# Building a binder for LptE, one change at a time

The target is the LPS-assembly lipoprotein LptE from Burkholderiales.

Target sequence: MTLRRRAVLSLASAAALGPLAGCGFHLRQAPTFAFKKIYLNGAPASTLAAELRRNLQAGTGLQVTRELSQRDSSDVILDILQDQRERIVLGYNTNGQVREFQLRVRVRFSLRTPDDREILPSTELLLQQDQSYDESLALAKEQEAQLIYRNLQSDVVQQILRRLAAVRTI

Starting binder: SLEQKIAAVEEFERLFEEGKKKKTRKEIDKVLYELSEIEEKVAEEIDDEDFYYYIFYYYNYAAEKLLKL

A model of the two together, with the target as the first chain:
Amino acid sequence: MTLRRRAVLSLASAAALGPLAGCGFHLRQAPTFAFKKIYLNGAPASTLAAELRRNLQAGTGLQVTRELSQRDSSDVILDILQDQRERIVLGYNTNGQVREFQLRVRVRFSLRTPDDREILPSTELLLQQDQSYDESLALAKEQEAQLIYRNLQSDVVQQILRRLAAVRTI
Amino acid sequence: SLEQKIAAVEEFERLFEEGKKKKTRKEIDKVLYELSEIEEKVAEEIDDEDFYYYIFYYYNYAAEKLLKL
């Protein structure tokens, strides 16, 4: 009696783990694109451009170029039209010191063919996160702000990738 | 060096002023490409992070004005 109940519980636990493993497998697949060669137009030394290049190249088979000689042979041009980090004061304490910021990443992008046919129109992505602030912790808060900006930029990159992957025809 | 930084800013400003006179997107794209080359050279050749971000923000400002964003 007791051994058979333990065997049944063991089988049930194994079955519950199987579907989770299957879901994890699907999350590892690289995105597919309707194009093979992309020209990345913008500020090439920026952290945004570097992150876009890494993500576009990661297991995708996509050729990413910035070389002007390769522009006209590319399938698409990704324009990074704006790339800004912003900080807005949301409020002050009773001593007139900042108590809260809103941190923003503002990116504008578009997608076109080398002969200037629009595929995706100019689109603004504005992502933001509020940060509590305390002047007595200024160094730590600056480090926190840089992490927040990096995380907002990564979200922008994923949103751009998702929109590029949704393009079905050139 | 300060001389390299001054030269980068002067060339950037010359190209930006040239860009304001352009009438087609193709011509503006060429100016923006040339401005982006300055941004890249500053990152590679001038070891000054604050100056790089000055040029990077100037590039973004120039793109906004030339493309009328």
């Amino acid at each position: 009696m007791t051994l058979r109940r333990r065997a049944v519980l063991s089988l049930a636990s194994a079955a519950a783990l199987g579907p989770l493993a299957g879901c994890g497998f699907h999350l590892r697949q690289a995105p597919t694109f309707a194009f093979k060669k992309i020209y990345l137009n913008g500020a090439p030394a920026s952290t945004l451009a570097a992150e876009l290049r890494r993500n576009l190249q990661a297991g995708t088979g996509l050729q990413v170029t910035r070389e002007l000689s390769q522009r006209d042979s590319s399938d698409v041009i990704l324009d990074i039209l704006q790339d800004q980090r912003e900080r807005i004061v949301l409020g002050y304490n009773t001593n007139g010191q900042v108590r809260e910021f809103q941190l923003r990443v503002r990116v504008r992008f578009s997608l076109r063919t080398p002969d200037d046919r629009e595929i995706l129109p100019s689109t603004e992505l504005l992502l933001q996160q509020d940060q509590s602030y305390d002047e007595s912790l200024a160094l730590a808060k600056e480090q926190e702000a840089q992490l927040i900006y990096r995380n907002l930029q990564s979200d922008v990159v994923q949103q751009i990738l998702r929109r590029l992957a949704a393009v079905r025809t050139i | 060096s300060l001389e390299q930084k001054i030269a980068a800013v002067e060339e950037f400003e010359r190209l930006f002023e040239e860009g304001k006179k352009k009438k087609t997107r193709k011509e503006i794209d060429k100016v923006l490409y040339e401005l982006s080359e300055i941004e890249e050279k500053v990152a590679e050749e001038i070891d000054d992070e604050d100056f790089y971000y000055y040029i990077f923000y100037y590039y973004n400002y120039a793109a906004e004005k030339l493309l009328k964003l």

Every structure and every effect on binding described here is computed; none has been measured at the bench.

## Helix 3 at the target's 80–83 strand, and helix 2 at D79

Step 1. With N60F, is binding to the target tightened or loosened? Binder residue N60 sits on helix 3, where its side chain hydrogen-bonds to the backbone of target D83. The change swaps a small polar side chain for a large aromatic one.

Prediction: tightened, and by a large margin. F60 now lies against target A43, I80, L81, Q82 and D83. The likely reason is that a broad hydrophobic ring covers much more of this strand than asparagine can, which outweighs the lost hydrogen bond. N60F is carried forward into the running best.

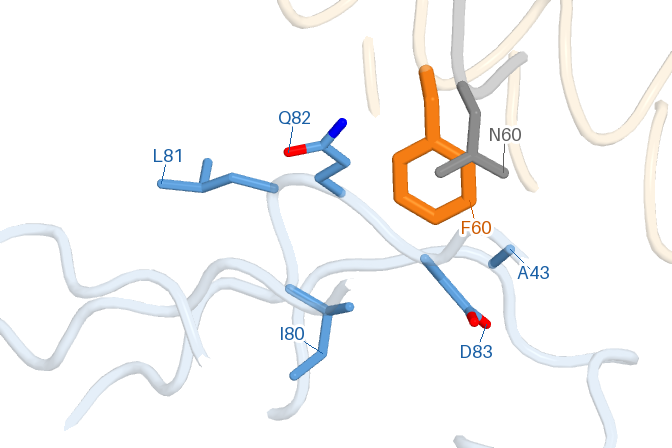
Close-up of N60F, with the old side chain in gray, the new one in orange and target residues A43, I80, L81, Q82 and D83 in blue. Dashes in these pictures mark polar contacts in a single prediction; the text goes by what most predictions agree on, which may be fewer bonds.

Step 2. How should the R25Q variant be ranked against the running best in binding the target? Binder R25, on helix 2, forms salt bridges with target D79 and D116, and also lies close to target R112, a like charge. Glutamine is polar but uncharged.

Prediction: far below it. Q25 still touches R112 and D116, but both salt bridges are gone. Further along, binder E39 and Y52 also lose their hydrogen bonds to the backbone of target S46. A neutral side chain probably cannot replace arginine's attraction to the two aspartates. The running best keeps R25.

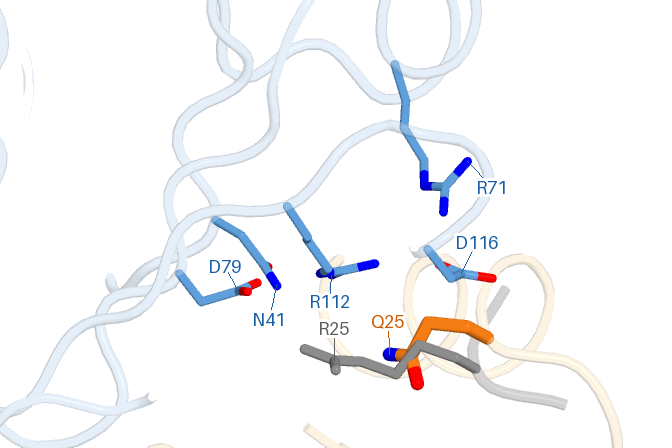
Close-up of R25Q, with target residues N41, R71, D79, R112 and D116.

Step 3. Is F56Y bad news for binding? Binder F56, on helix 3, rests against target A43, S46 and D83. Tyrosine keeps the ring and adds a hydroxyl group.

Prediction: yes, binding suffers. Y56 holds the same three neighbors and even gains a hydrogen bond to D83, so its own contacts do not explain the loss. Elsewhere, E39 and Y52 on the binder drop their hydrogen bonds to the backbone of S46, which may be part of the cost. F56 stays.

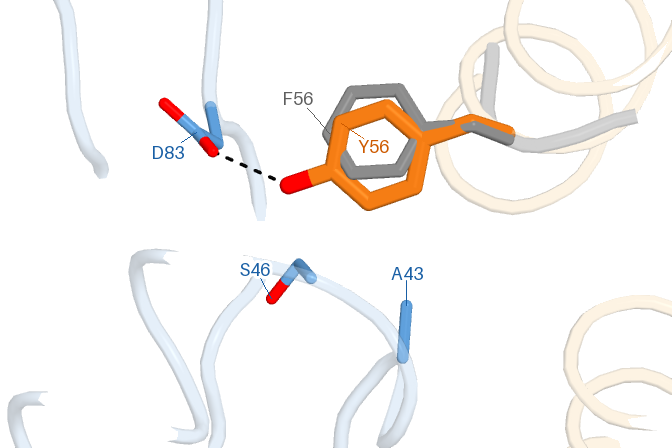
Close-up of F56Y, with target residues A43, S46 and D83.

## Helix 2 along P44, R66, L68 and R71

Step 4. With E40Q, is binding to the target tightened or loosened? Binder E40 lies on helix 2, touching target P44 and forming a salt bridge with target R66. Glutamine is nearly the same size but carries no charge.

Prediction: seemingly neither. Q40 keeps the contact with P44 and loses the salt bridge. This suggests that the charge pair with R66 adds little here, perhaps because it is exposed to water. The change is not adopted.

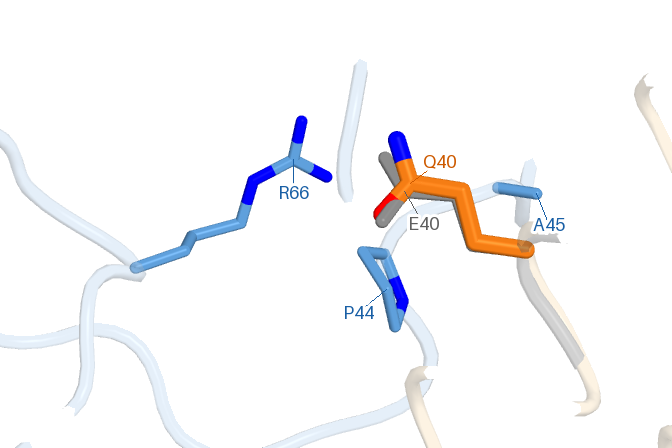
Close-up of E40Q, with target residues P44, A45 and R66.

Step 5. How should the Y33R variant be ranked against the running best in binding the target? Binder Y33, in the middle of helix 2, lies against target L68. Arginine replaces its aromatic ring with a long, positively charged chain.

Prediction: far below it. R33 hydrogen-bonds to the backbone of target R66, but it also puts its positive charge near that arginine's own, and the contact with L68 disappears. Repulsion between like charges and the loss of a hydrophobic contact are the likely causes. Y33 stays.

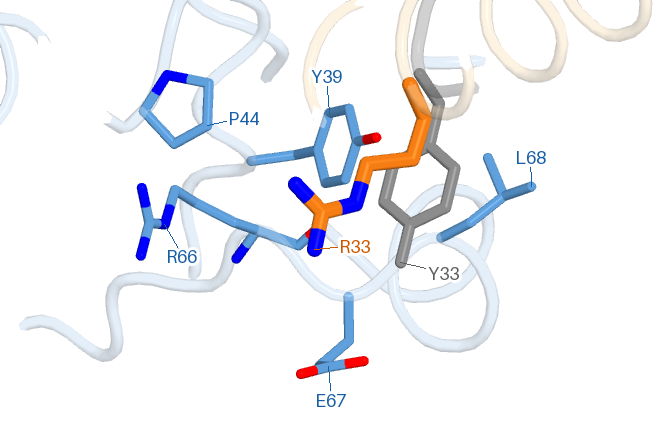
Close-up of Y33R, with target residues Y39, P44, R66, E67 and L68.

Step 6. Is D29F bad news for binding? Binder D29, on helix 2, makes salt bridges with target R71 and R112, although target D79, a like charge, is also near. Phenylalanine is bulky and uncharged.

Prediction: yes, binding suffers badly. The model does not place this variant reliably against the target, so there are no new contacts to read. The simplest inference is that two arginines lose their negatively charged partner and meet a greasy ring instead. The running best keeps D29.

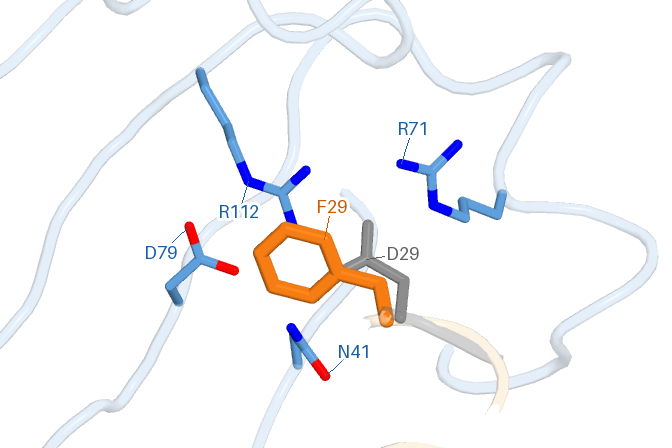
Close-up of D29F, the variant laid onto the earlier design's pose, with target residues N41, R71, D79 and R112.

## Helix 3 from D83 to Q84

Step 7. With F56H, is binding to the target tightened or loosened? This returns to the position from step 3, where binder F56 touches target A43, S46 and D83. Histidine is smaller, still aromatic, and able to hydrogen-bond.

Prediction: tightened, by a plain margin. The side chain of H56 hydrogen-bonds to the backbone of D83 and stays against that residue, while the contacts with A43 and S46 go. Nearby, binder Y33 and S36 both pick up contact with target R66. A polar ring seems to suit this spot, yet tyrosine is polar too and ranks worse, so the contacts leave the preference only partly explained. F56H joins N60F in the running best.

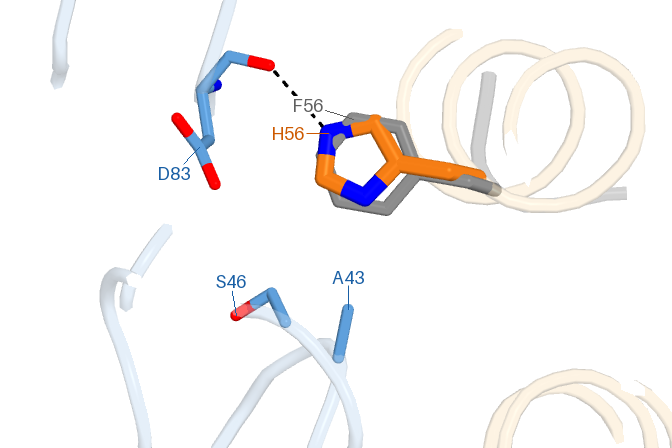
Close-up of F56H, with target residues A43, S46 and D83.

Step 8. How should the Y57H variant be ranked against the running best in binding the target? Binder Y57, next along helix 3, lies against target Q84. Histidine is again a smaller ring.

Prediction: level with it. H57 makes no lasting contact with the target, and losing the touch on Q84 costs nothing noticeable. This position probably sits at the rim, where one contact carries little weight. The change is not adopted.

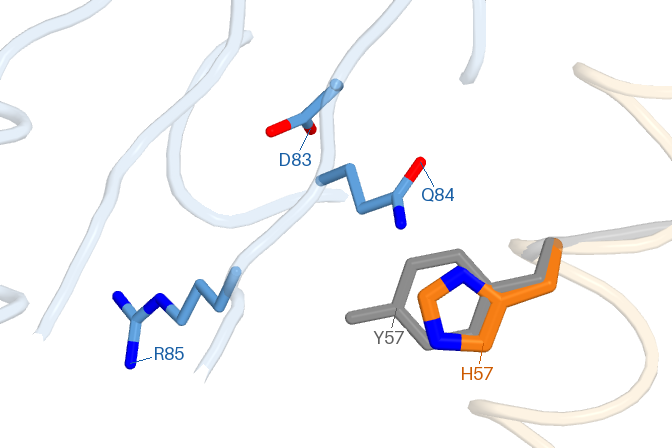
Close-up of Y57H, with target residues D83, Q84 and R85.

Step 9. Is F60N bad news for binding? This puts the starting residue back at position 60, now with H56 beside it on helix 3. Binder F60 covers target A43, I80, L81, Q82 and D83.

Prediction: yes, binding suffers a large loss. N60 recovers its hydrogen bond to the backbone of D83 but otherwise touches only Q82. The result mirrors step 1, and supports the inference that hydrophobic cover matters more here than that single polar contact. F60 stays.

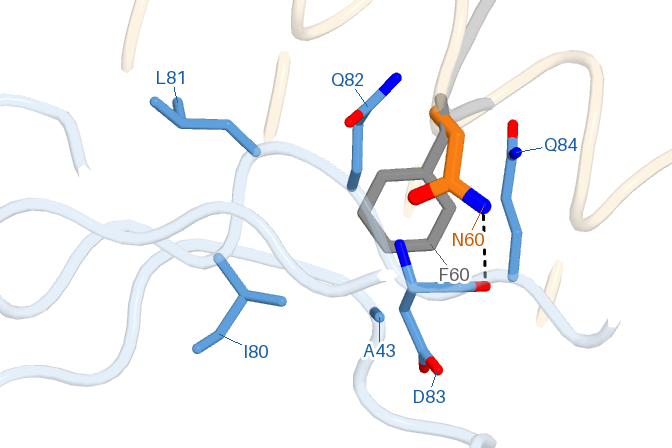
Close-up of F60N, with target residues A43, I80, L81, Q82, D83 and Q84.

## Helix 3 at G42 and A43, and the binder's last residue

Step 10. With Y59I, is binding to the target tightened or loosened? Binder Y59, on helix 3, lies over target G42 and A43. Isoleucine is hydrophobic too, but shorter and without a ring.

Prediction: loosened, and heavily. I59 has no steady contact with the target. Binder Y33 and S36 also lose their hold on target R66, and E39 loses its hydrogen bond to the backbone of target A45. Isoleucine is probably too short to reach this loop. Y59 stays.

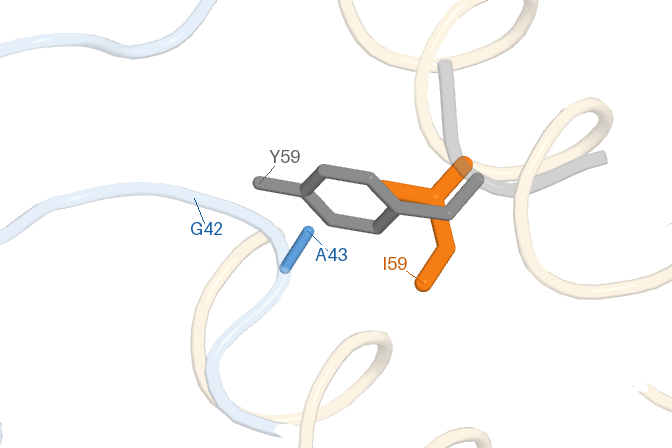
Close-up of Y59I, with target residues G42 and A43.

Step 11. How should the L69W variant be ranked against the running best in binding the target? Binder L69 is the final residue, in a loop, and it touches target L81. Tryptophan is much larger and aromatic.

Prediction: level with it. W69 reaches target L81, Q82 and R108, yet the extra contacts bring no visible gain. Perhaps the flexible end of the chain pays for them by giving up freedom of movement. The running best keeps L69.

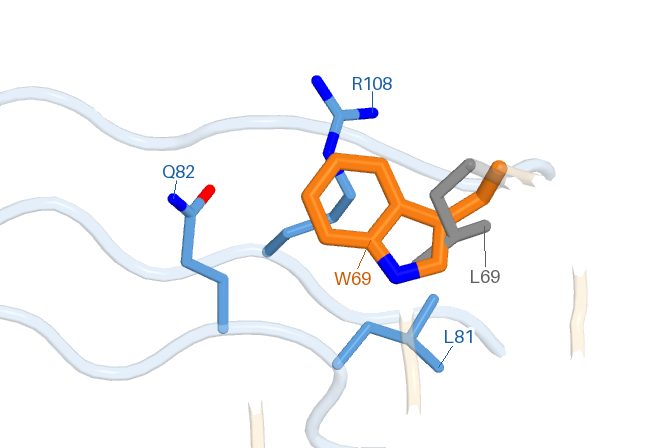
Close-up of L69W, with target residues L81, Q82 and R108.

## Helix 2 at A45, and helix 3 at L81

Step 12. Is A43Q bad news for binding? The alanine here is the binder's own A43, on helix 2, which only just meets target A45. Glutamine is longer and polar.

Prediction: yes, binding suffers. The side chain of Q43 does gain a hydrogen bond to the backbone of A45 and lies against that residue. At the same time, binder E39 loses its own hydrogen bond there, and Y33 and S36 let go of target R66. The larger side chain may be crowding a close-fitting stretch of helix. The binder's A43 stays.

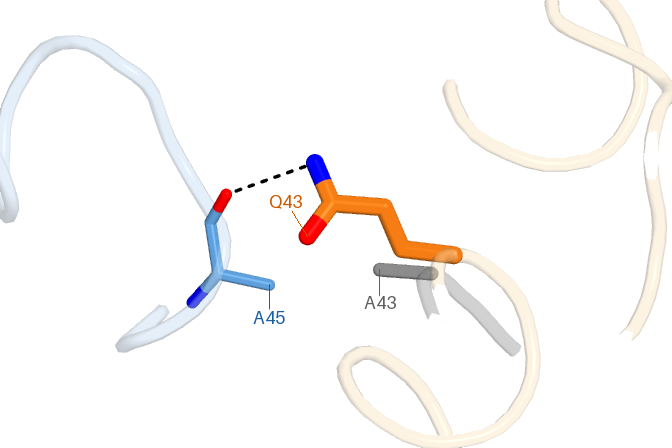
Close-up of A43Q, with target residue A45.

Step 13. With F60L, is binding to the target tightened or loosened? Binder F60 is the helix 3 residue spread over target A43, I80, L81, Q82 and D83. Leucine stays hydrophobic but is smaller and has no ring.

Prediction: loosened, by a large margin. L60 keeps L81, Q82 and D83 but no longer reaches A43 or I80. Binder D29 also loses its salt bridge with target R112. Being hydrophobic is apparently not enough at this position; the size of the aromatic ring seems to count as well. F60 stays.

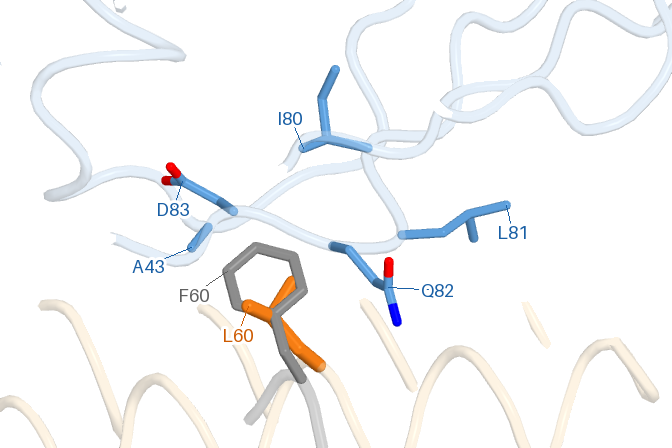
Close-up of F60L, with target residues A43, I80, L81, Q82 and D83.

## Helix 2 at L68, D79 and R112

Step 14. How should the Y33I variant be ranked against the running best in binding the target? Binder Y33 now touches both target R66 and L68. Isoleucine is hydrophobic, like part of tyrosine, but smaller.

Prediction: far below it. I33 still meets L68 but not R66, and binder E39 loses its contacts with target A45. Together with step 5, this suggests that the position needs tyrosine's broad ring, since neither a charged chain nor a small greasy one replaces it. Y33 stays.

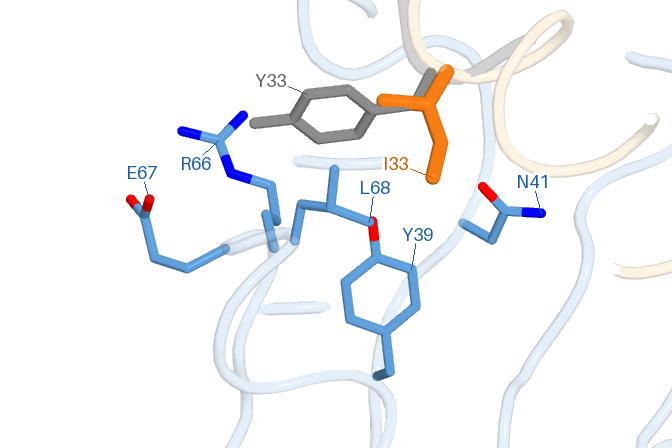
Close-up of Y33I, with target residues Y39, N41, R66, E67 and L68.

Step 15. Is R25Q bad news for binding? It is the change from step 2, tried again now that H56 is in place. Binder R25 forms a salt bridge with target D79 and lies against target R112 and D116.

Prediction: yes, binding suffers, though less severely than before. Q25 keeps its contact with R112 and D116 and again loses the salt bridge. The repeated loss supports the view that arginine's charge is what D79 calls for. R25 stays.

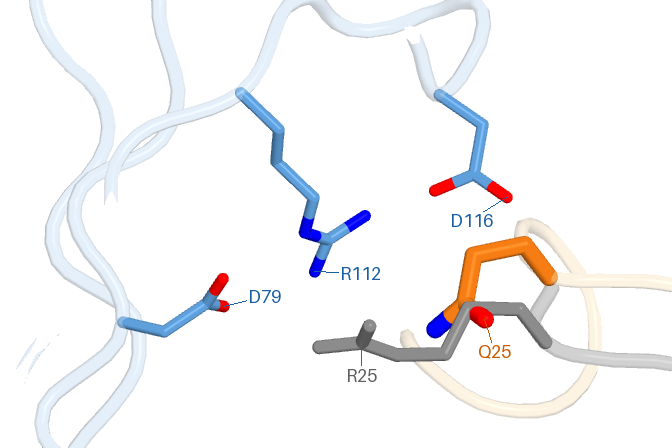
Close-up of R25Q, with target residues D79, R112 and D116.

Step 16. With D29E, is binding to the target tightened or loosened? Binder D29 bridges target R71 and R112. Glutamate has the same charge on a slightly longer side chain.

Prediction: loosened, by a plain margin. E29 keeps both salt bridges but comes close to target D116, a like charge, and binder R25 loses its salt bridge with D79. The extra length probably carries the negative charge too near D116. D29 stays.

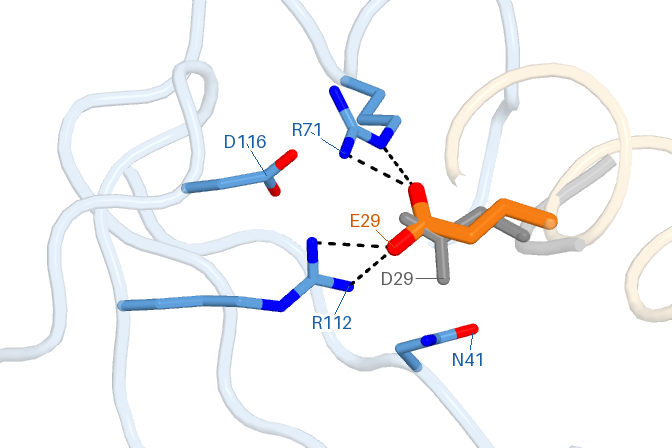
Close-up of D29E, with target residues N41, R71, R112 and D116.

## The 42–46 loop, and D79 again

Step 17. How should the Y59T variant be ranked against the running best in binding the target? Binder Y59 covers target G42 and A43 from helix 3. Threonine keeps a hydroxyl group but is far smaller.

Prediction: far below it. T59 has no steady contact with the target, just like isoleucine in step 10. A hydroxyl group without the ring behind it is evidently no substitute, and size is the likely reason. Y59 stays.

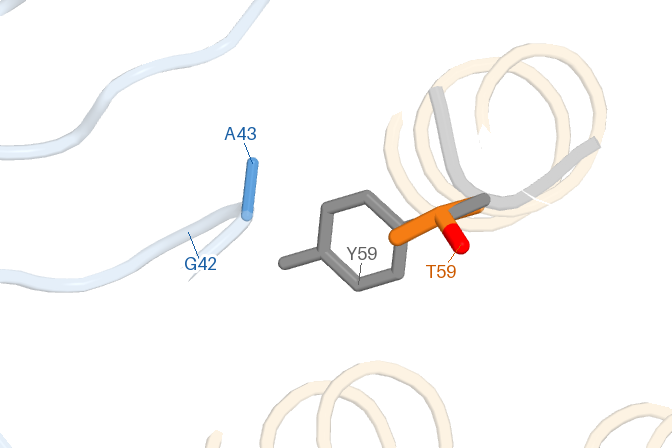
Close-up of Y59T, with target residues G42 and A43.

Step 18. Is E39V bad news for binding? Binder E39, on helix 2, lies against target A43 and A45, and its side chain hydrogen-bonds to the backbone of A45 and S46. Valine is short and cannot hydrogen-bond through its side chain.

Prediction: yes, binding suffers. V39 makes no steady contact with the target, and binder E40 loses its touch on P44 as well. The loop's backbone is probably left without a polar partner. E39 stays.

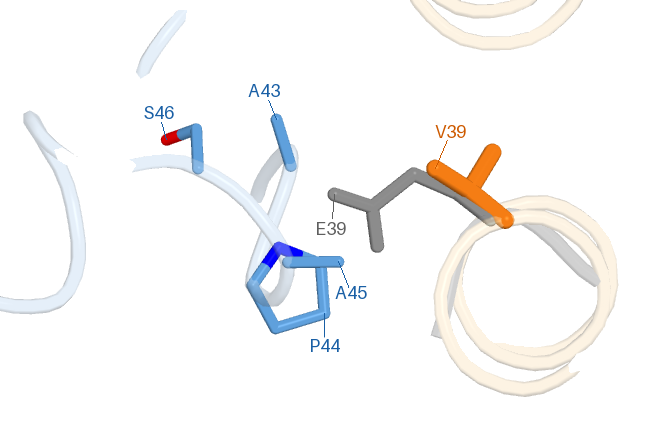
Close-up of E39V, with target residues A43, P44, A45 and S46.

Step 19. With R25M, is binding to the target tightened or loosened? Binder R25 has the same contacts as in step 15: D79, R112 and D116. Methionine is long and flexible but uncharged.

Prediction: loosened, by a plain margin. M25 touches only D116, and the salt bridge with D79 is gone. Glutamine and methionine both fall short, so the missing positive charge is the most likely common cause. R25 stays.

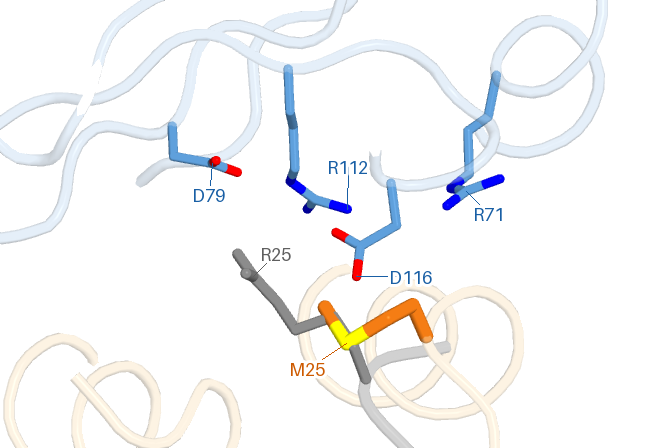
Close-up of R25M, with target residues R71, D79, R112 and D116.

## The best design overall

The best design is the starting binder plus N60F + F56H, and it is predicted to bind far better than the start.

Best sequence: SLEQKIAAVEEFERLFEEGKKKKTRKEIDKVLYELSEIEEKVAEEIDDEDFYYYIHYYYFYAAEKLLKL

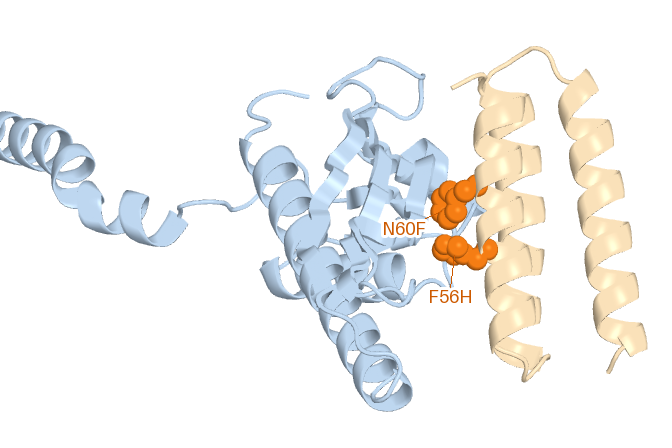
The whole final complex, with the target in pale blue, the binder in pale orange and the side chains that differ from the start shown as orange spheres.

## What this target wants from a binder

The predictions favor a large aromatic side chain facing the 80–83 strand. At position 60, phenylalanine outranks both asparagine and leucine. They also favor tyrosine at 59, over G42 and A43, and at 33, against R66 and L68; smaller replacements rank far lower at both positions, as does arginine at 33.

The charged patch asks for matched partners. An arginine at 25 suits D79, and an aspartate at 29 suits R71 and R112. Length matters as well as charge, since glutamate at 29 keeps its salt bridges and still ranks lower.

At the 42–46 loop, the predictions favor keeping glutamate at 39, where it can hydrogen-bond to the backbone of A45 and S46, and keeping a small alanine beside it at 43. Binder Y52 also bonds to the backbone of S46, but no change there is tested. Histidine is the best of three rings tried at 56, for reasons the contacts only partly show.

Positions 40, 57 and 69 look tolerant, each on the evidence of a single change, so they offer room for adjusting other properties. What to avoid is trimming the central aromatic residues, neutralizing R25 or D29, placing a positive charge beside R66, and counting a new hydrogen bond as a gain before checking what the rest of the interface gives up for it.